Interviewer: The target is a DUF1311 domain-containing protein from Pseudomonadaceae, possibly a single domain of it: MKHSAGKILFAAPLILNFSICESANREGCAANESLYFSCITSRAESIRLCGAKNLPISGSAHLTYGGKVINSEKSISKPDLKYNWYSRFQTEYLRVKFLTKEISYTLYRDYDQSISKNYKYGVIEKKEGSEVSTPCEKIYKDNLTEFIKDVTCDNEDALGCRF

The starting design is an 82-residue minibinder: NQQEQQQRRRLRQQVRRLLREVQEFIARQQQQGNNNKRIRKFQRQLRLQEKNFRLVVQGNAGPEDSQEVLEDLREIYRERRQ

Computed backbone of the complex, before any changes:
């Protein structure tokens, strides 16, 4: 049965709360998405990773960084979204990579006890010949281990995907 | 005890030998003009294992960690042929 009323979406009460519907997810993601990562930088800028729950292969993911929204391509394999996870001894390096045509955006989680007992997080924006790192100051959510279960491994990176 | 210490020494010797073999492979490739993405990846992998081995030698790692480093190096060495 076809229902054009469903596309109205605003049912009168919801139109009155338009901004609430767009932010109905208290975690800053779309209503049908989960928040997998959230932090704030020293400049009070938010970094967030949102992704679909139920269709991880066919779903999309969004990295909010520096006022930008970087989307993965919708594809069966998600060729523009890759991960790495290296864990040995007292070190752990995790990467979530959004690969565009000109720029790569890497959300990183680093632990190296020989340097610090604290995890370090941030985004590395890399363009040919240049690299900018934006570290997180405070972490509100880290569910990256769950996120990467449905992401393709970057086999060209030395870190590998050893889980 | 002395047997456990001897086994650790033997494993560390095996790790050192394989680190050297991987390093020599990389050096030969670079000497032949093959310093592409693949070879640079092997070099980064080698540096990761050199760090792991320092942690093992410093005693910051568990008793089985020399074997883990050795197994990782064997994988790198196997992959060199691809």
């Amino acid at each position: 049965m076809k229902h054009s009323a469903g596309k109205i979406l605003f049912a009168a009460p919801l139109i009155l709360n338009f901004s609430i519907c767009e932010s109905a997810n208290r975690e800053g993601c779309a209503a049908n998405e989960s928040l997998y990562f959230s932090c704030i930088t020293s400049r009070a800028e938010s970094i967030r990773l949102c992704g679909a729950k139920n269709l991880p292969i066919s779903g999309s993911a969004h990295l909010t960084y520096g006022g930008k929204v970087i989307n993965s391509e919708k594809s069966i394999s998600k060729p523009d979204l890759k991960y790495n996870w290296y864990s040995r001894f007292q070190t752990e390096y995790l990467r979530v990579k959004f690969l565009t045509k000109e720029i790569s955006y890497t959300l990183y989680r680093d632990y190296d006890q020989s340097i610090s007992k604290n995890y370090k997080y941030g985004v590395i924006e890399k363009k040919e010949g240049s690299e900018v790192s934006t570290p997180c100051e405070k972490i509100y959510k880290d569910n990256l281990t769950e996120f990467i279960k449905d992401v393709t491994c970057d086999n060209e990176d030395a870190l590998g995907c050893r889980f | 005890n002395q047997q456990e210490q001897q086994q650790r020494r033997r494993l560390r010797q095996q790790v050192r030998r394989l680190l050297r073999e991987v390093q020599e492979f990389i050096a030969r490739q670079q000497q032949q003009g093959n310093n592409n993405k693949r070879i640079r990846k092997f070099q980064r992998q080698l540096r990761l294992q050199e760090k792991n081995f320092r942690l093992v030698v410093q005693g910051n790692a568990g008793p089985e960690d020399s074997q883990e480093v050795l197994e990782d190096l064997r994988e790198i060495y196997r992959e060199r042929r691809q």

What is the site like?

Designer: It spans strands and loops. The binder's Asn52 and Val56 in helix 2, and Asp65 and Val69 in helix 3, gather around target Phe89. Binder Lys51 pairs with target Asp112, while binder Glu68 and Asp72 pair with target Arg88, and Asp72 also reaches target Arg162. All structures and effects on binding here are computational predictions, not measurements.

Interviewer: The first trial changes the binder's asparagine 52 to glutamine and aspartate 65 to tyrosine. What happens?

Designer: The modelled interface deteriorates sharply. Asn52 originally hydrogen-bonds to target Tyr86 and, like Asp65, touches target Phe89. The variant cannot be placed reliably, so its contacts are unknown, and the starting design remains the incumbent.

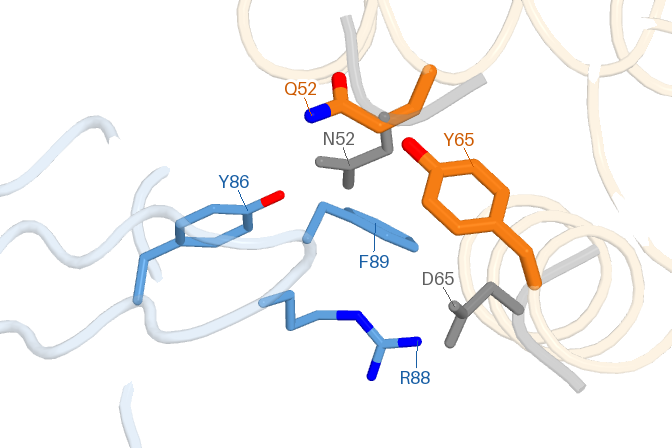
Asparagine 52 to glutamine and aspartate 65 to tyrosine, with old side chains gray, new ones orange, and target Tyr86, Arg88 and Phe89 blue. In every panel, a dashed line is a polar contact in that particular model; the discussion ignores those that don't recur across predictions.

Interviewer: And asparagine 52 to glutamate, again with aspartate 65 to tyrosine?

Designer: That is predicted to weaken binding greatly, leaving no dependable arrangement. The shared tyrosine may crowd target Phe89, but neither trial isolates it.

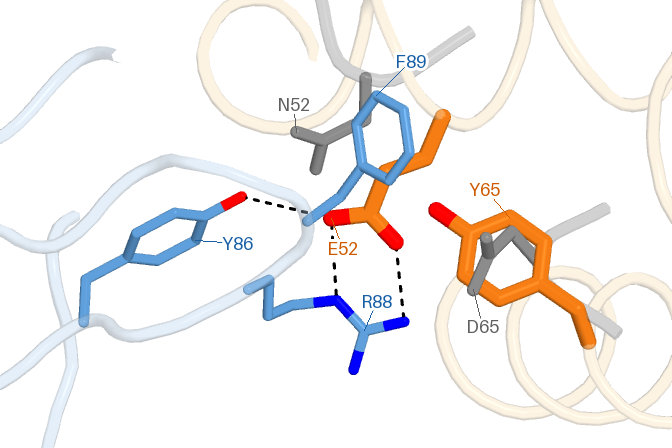
Asparagine 52 to glutamate and aspartate 65 to tyrosine, near target Tyr86, Arg88 and Phe89.

Interviewer: What about asparagine 52 to tyrosine with arginine 81 to glutamine?

Designer: The modelled interface improves, and this becomes the incumbent. Tyr52 gives up the hydrogen bond to target Tyr86 but lies against Arg88 and Phe89, both suitable neighbors for an aromatic ring. Binder Val69 loses target Phe89, and binder Asp72 loses target Arg162. Position 81, in helix 3, makes no lasting contact either way, so tyrosine is the likelier contributor, though untested alone.

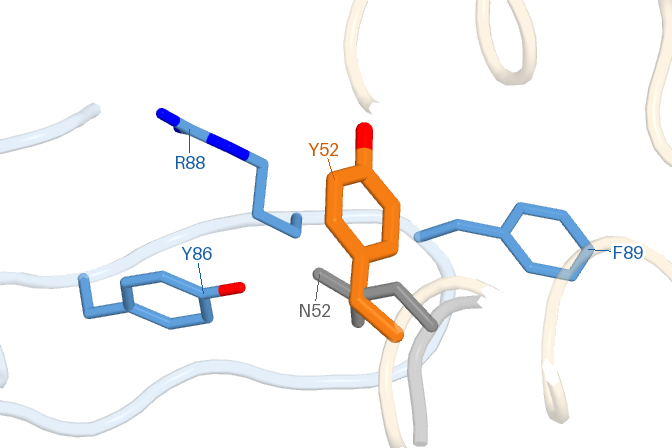
Asparagine 52 to tyrosine, beside target Tyr86, Arg88 and Phe89.

Interviewer: Leucine 55 to arginine, with aspartate 65 to tyrosine?

Designer: The pair is computed to be strongly unfavorable. Leu55, in helix 2, only grazes target Phe89, Gln90, Thr91 and Ser114. The new contacts are unresolved, but suspicion of Tyr65 grows.

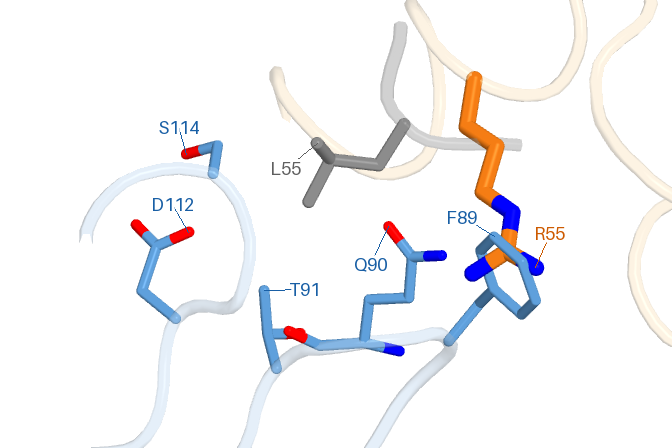
Leucine 55 to arginine, overlaid on the incumbent's pose near target Phe89, Gln90, Thr91 and Ser114.

Interviewer: Tyrosine 52 to leucine and leucine 55 to phenylalanine?

Designer: They are predicted to diminish binding markedly, and the binder's position becomes uncertain. A ring at 55 apparently cannot replace the one against target Arg88 and Phe89.

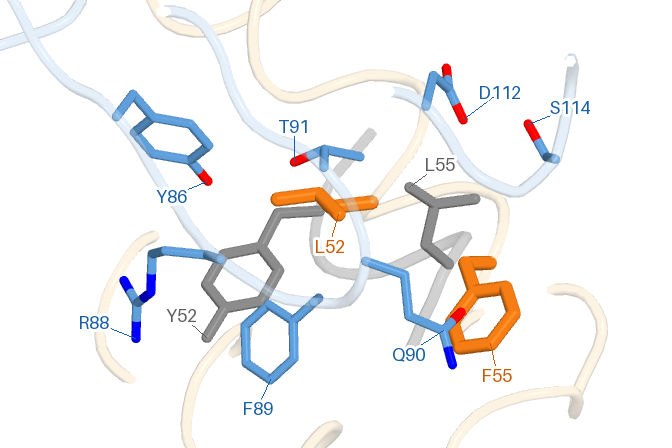
Tyrosine 52 to leucine and leucine 55 to phenylalanine, near target Arg88, Phe89 and Thr91.

Interviewer: How do lysine 41 to leucine and tyrosine 52 to glutamate fare?

Designer: The modelled interface deteriorates badly. Lys41, in helix 2, hydrogen-bonds to the backbone of target Asn155 and rests against Glu156 and Ala158. Leucine may suit that acidic loop poorly, but no trustworthy structure shows either replacement's contacts.

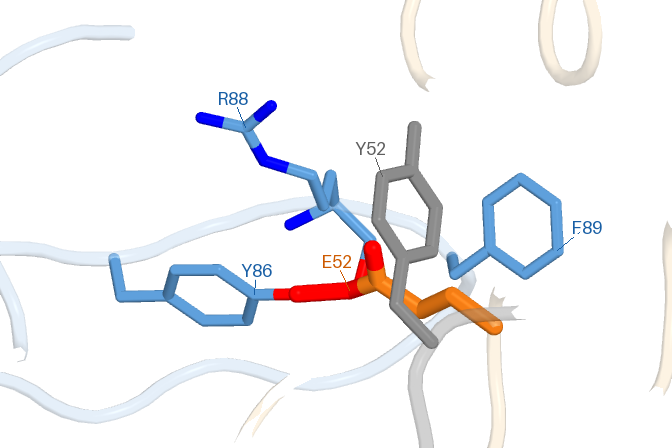
Tyrosine 52 to glutamate, with target Tyr86, Arg88 and Phe89.

Interviewer: Valine 56 to phenylalanine, plus alanine 61 to isoleucine?

Designer: Binding is predicted to weaken substantially. Val56 and the binder's loop residue Ala61 both touch target Phe89. Enlarging both could crowd its ring, although the resulting geometry is uncertain.

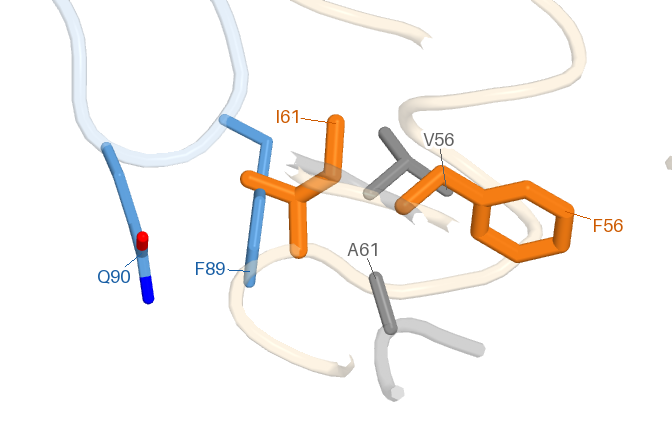
Valine 56 to phenylalanine and alanine 61 to isoleucine, overlaid on the incumbent's pose by target Phe89 and Gln90.

Interviewer: Lysine 51 to arginine with tyrosine 52 to leucine?

Designer: This is computed to be very unfavorable, with no settled placement. The incumbent's Lys51 bridges to target Asp112 and hydrogen-bonds to Tyr93. Arginine keeps the charge but changes its shape, while leucine removes the ring beside target Arg88. Either could matter.

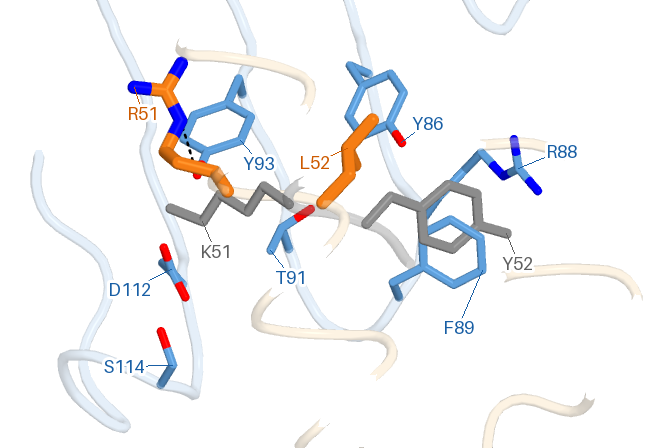
Lysine 51 to arginine and tyrosine 52 to leucine, near target Arg88, Phe89, Tyr93 and Asp112.

Interviewer: Glycine 59 to aspartate and aspartate 65 to leucine?

Designer: Predicted binding diminishes steeply. Gly59, ending helix 2, brushes target Phe89, and Asp65 sits against it. Losing glycine might strain the turn, but the complex is too uncertain to tell.

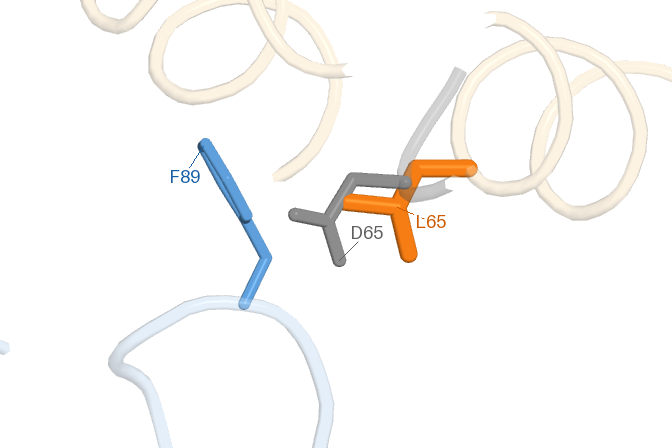
Aspartate 65 to leucine, beside target Phe89.

Interviewer: What follows from lysine 41 to glycine and alanine 61 to aspartate?

Designer: The modelled interface deteriorates severely, and no clear binding arrangement remains. Glycine removes the side chain reaching target Asn155 and may loosen the helix, while aspartate puts charge where alanine meets target Phe89.

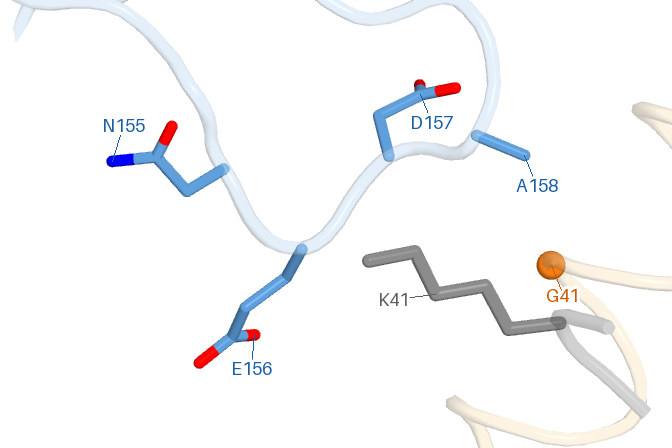
Lysine 41 to glycine, by target Asn155, Glu156, Asp157 and Ala158.

Interviewer: Lysine 51 to arginine, this time with valine 56 to leucine?

Designer: These mutations are predicted to weaken binding greatly. Both preserve chemical character, so shape may matter near target Asp112 or Phe89, though there are no reliable new contacts to confirm that.

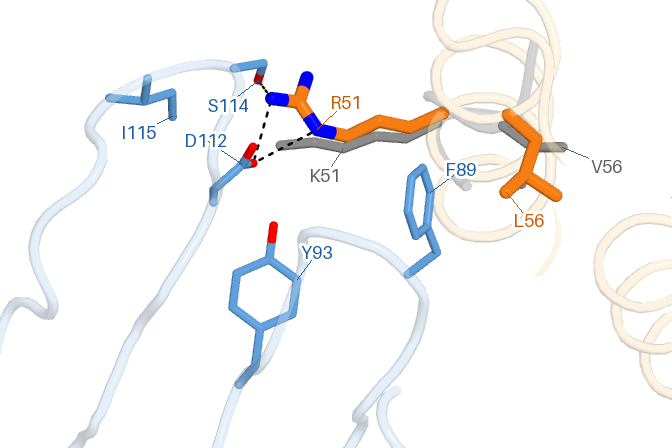
Lysine 51 to arginine and valine 56 to leucine, near target Phe89, Tyr93 and Asp112.

Interviewer: Tyrosine 52 to leucine with aspartate 65 to phenylalanine?

Designer: The computed effect is strongly unfavorable. Both original residues touch target Phe89, and the variant finds no definite fit. Simply adding hydrophobic groups around that ring seems insufficient.

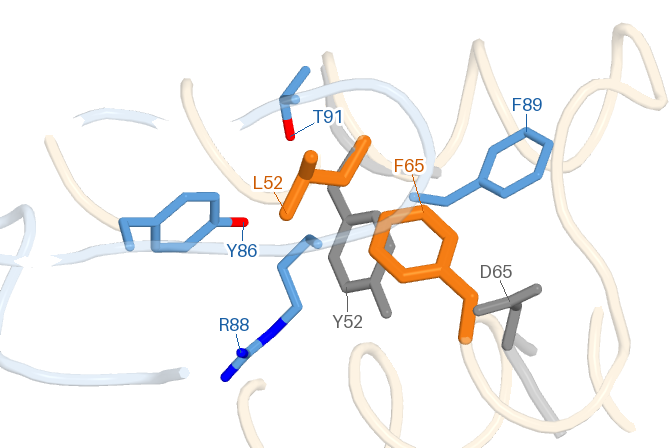
Tyrosine 52 to leucine and aspartate 65 to phenylalanine, overlaid on the incumbent's pose by target Arg88 and Phe89.

Interviewer: Aspartate 72 to leucine and isoleucine 76 to leucine?

Designer: They are predicted to diminish binding sharply, leaving the complex unresolved. Leucine cannot keep Asp72's salt bridge to target Arg88. That is a plausible cause, since Ile76, further along helix 3, has no persistent target contact.

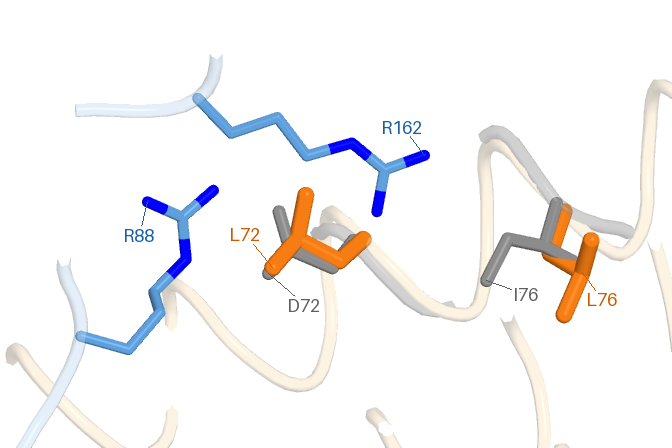
Aspartate 72 and isoleucine 76 to leucine, overlaid on the incumbent's pose near target Arg88 and Arg162.

Interviewer: Glutamine 45 to phenylalanine, with lysine 51 to arginine?

Designer: The modelled interface deteriorates greatly, and its geometry is doubtful. Gln45, in helix 2, rests on target Ala158, where a ring may not fit. However, binder Arg51 now accompanies losses with three different partners.

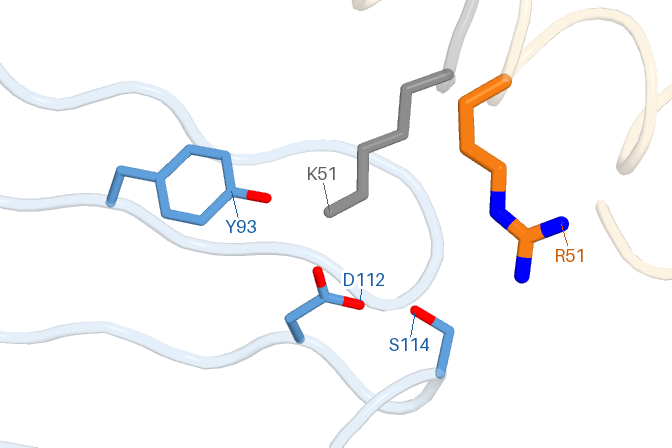
Lysine 51 to arginine, overlaid on the incumbent's pose by target Tyr93, Asp112 and Ser114.

Interviewer: What about tyrosine 52 to tryptophan and alanine 61 to valine?

Designer: Together they are predicted to weaken binding severely. Both enlarge side chains that meet target Phe89, so crowding is possible, but the variant's placement is too unsure to show it.

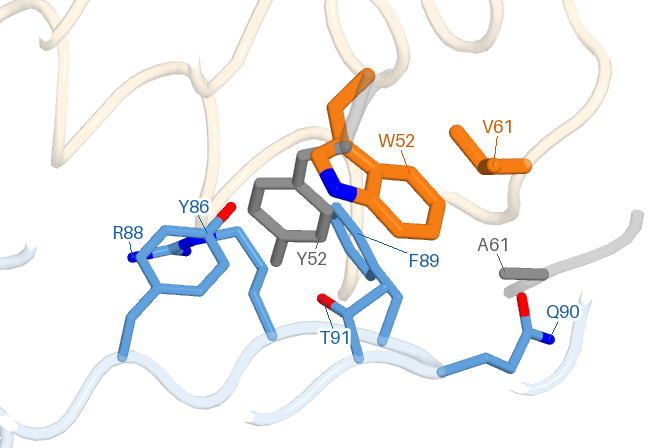
Tyrosine 52 to tryptophan and alanine 61 to valine, near target Arg88, Phe89 and Gln90.

Interviewer: Glutamine 45 to glycine and glutamine 49 to leucine?

Designer: That is computed to be highly unfavorable. Glycine removes the side chain against target Ala158 and may destabilize helix 2. Gln49 only skims target Tyr86 and Arg162, and its replacement's contacts cannot be read.

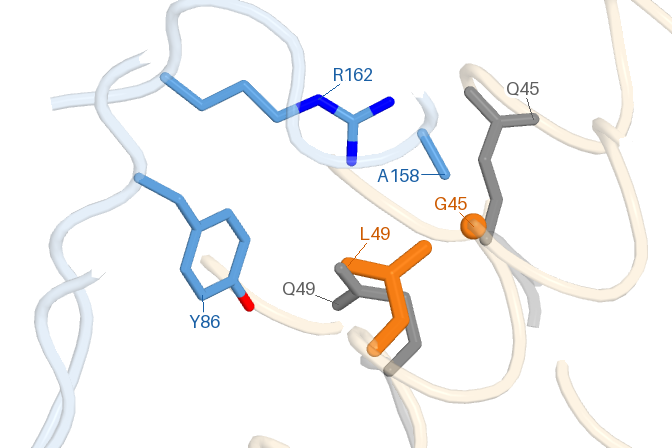
Glutamine 45 to glycine and glutamine 49 to leucine, overlaid on the incumbent's pose near target Tyr86, Ala158 and Arg162.

Interviewer: Tyrosine 52 to glutamine with valine 56 to isoleucine?

Designer: The pair is predicted to boost binding greatly, giving a new incumbent. Gln52 still lies against target Arg88 and adds hydrogen bonds to Thr91 and the backbone of Phe89, while Ile56 keeps valine's contact with Phe89. Binder Asp72 regains its salt bridge to target Arg162, and binder Glu68 loses its bridge to target Arg88. The hydrogen bonds may explain the gain, but neither mutation is isolated. Gln52 also appears in the unfavorable first trial, so its value may depend on having Ile56 or avoiding Tyr65.

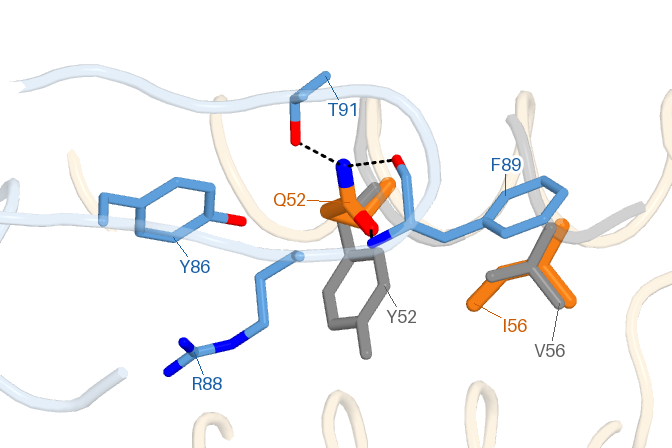
Tyrosine 52 to glutamine and valine 56 to isoleucine, beside target Tyr86, Arg88, Phe89 and Thr91.

Interviewer: Which design is best overall?

Designer: The one carrying asparagine 52 to glutamine, valine 56 to isoleucine and arginine 81 to glutamine. Its interface is modelled with confidence and improves greatly on the start: NQQEQQQRRRLRQQVRRLLREVQEFIARQQQQGNNNKRIRKFQRQLRLQEKQFRLIVQGNAGPEDSQEVLEDLREIYRERQQ

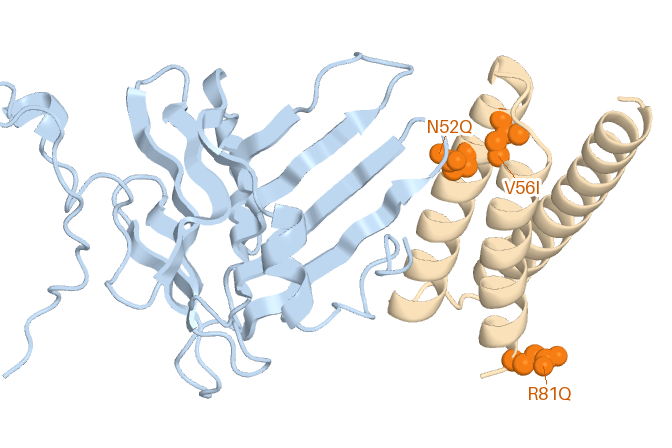
The final complex, with the target pale blue, the binder pale orange, and side chains differing from the start as orange spheres.

Interviewer: What does this target want from a binder?

Designer: The predictions favor surrounding target Phe89 with binder Leu55, Ile56, a small Ala61 and Asp65, with a glutamine at 52 hydrogen-bonding alongside. They also favor complementary charges: binder Lys51 against target Asp112, binder Asp72 against target Arg88 and Arg162, and binder Glu71 against Arg162 too. Binder Lys41, Gln45 and Leu48 cover the target loop around Ala158.

They disfavor designs with bulky residues at 65, arginine at 51, leucine or glutamate at 52, larger side chains at 61, glycine at 41 or 45, or no acid at 72. Since every trial pairs two mutations, each of those warnings is an inference.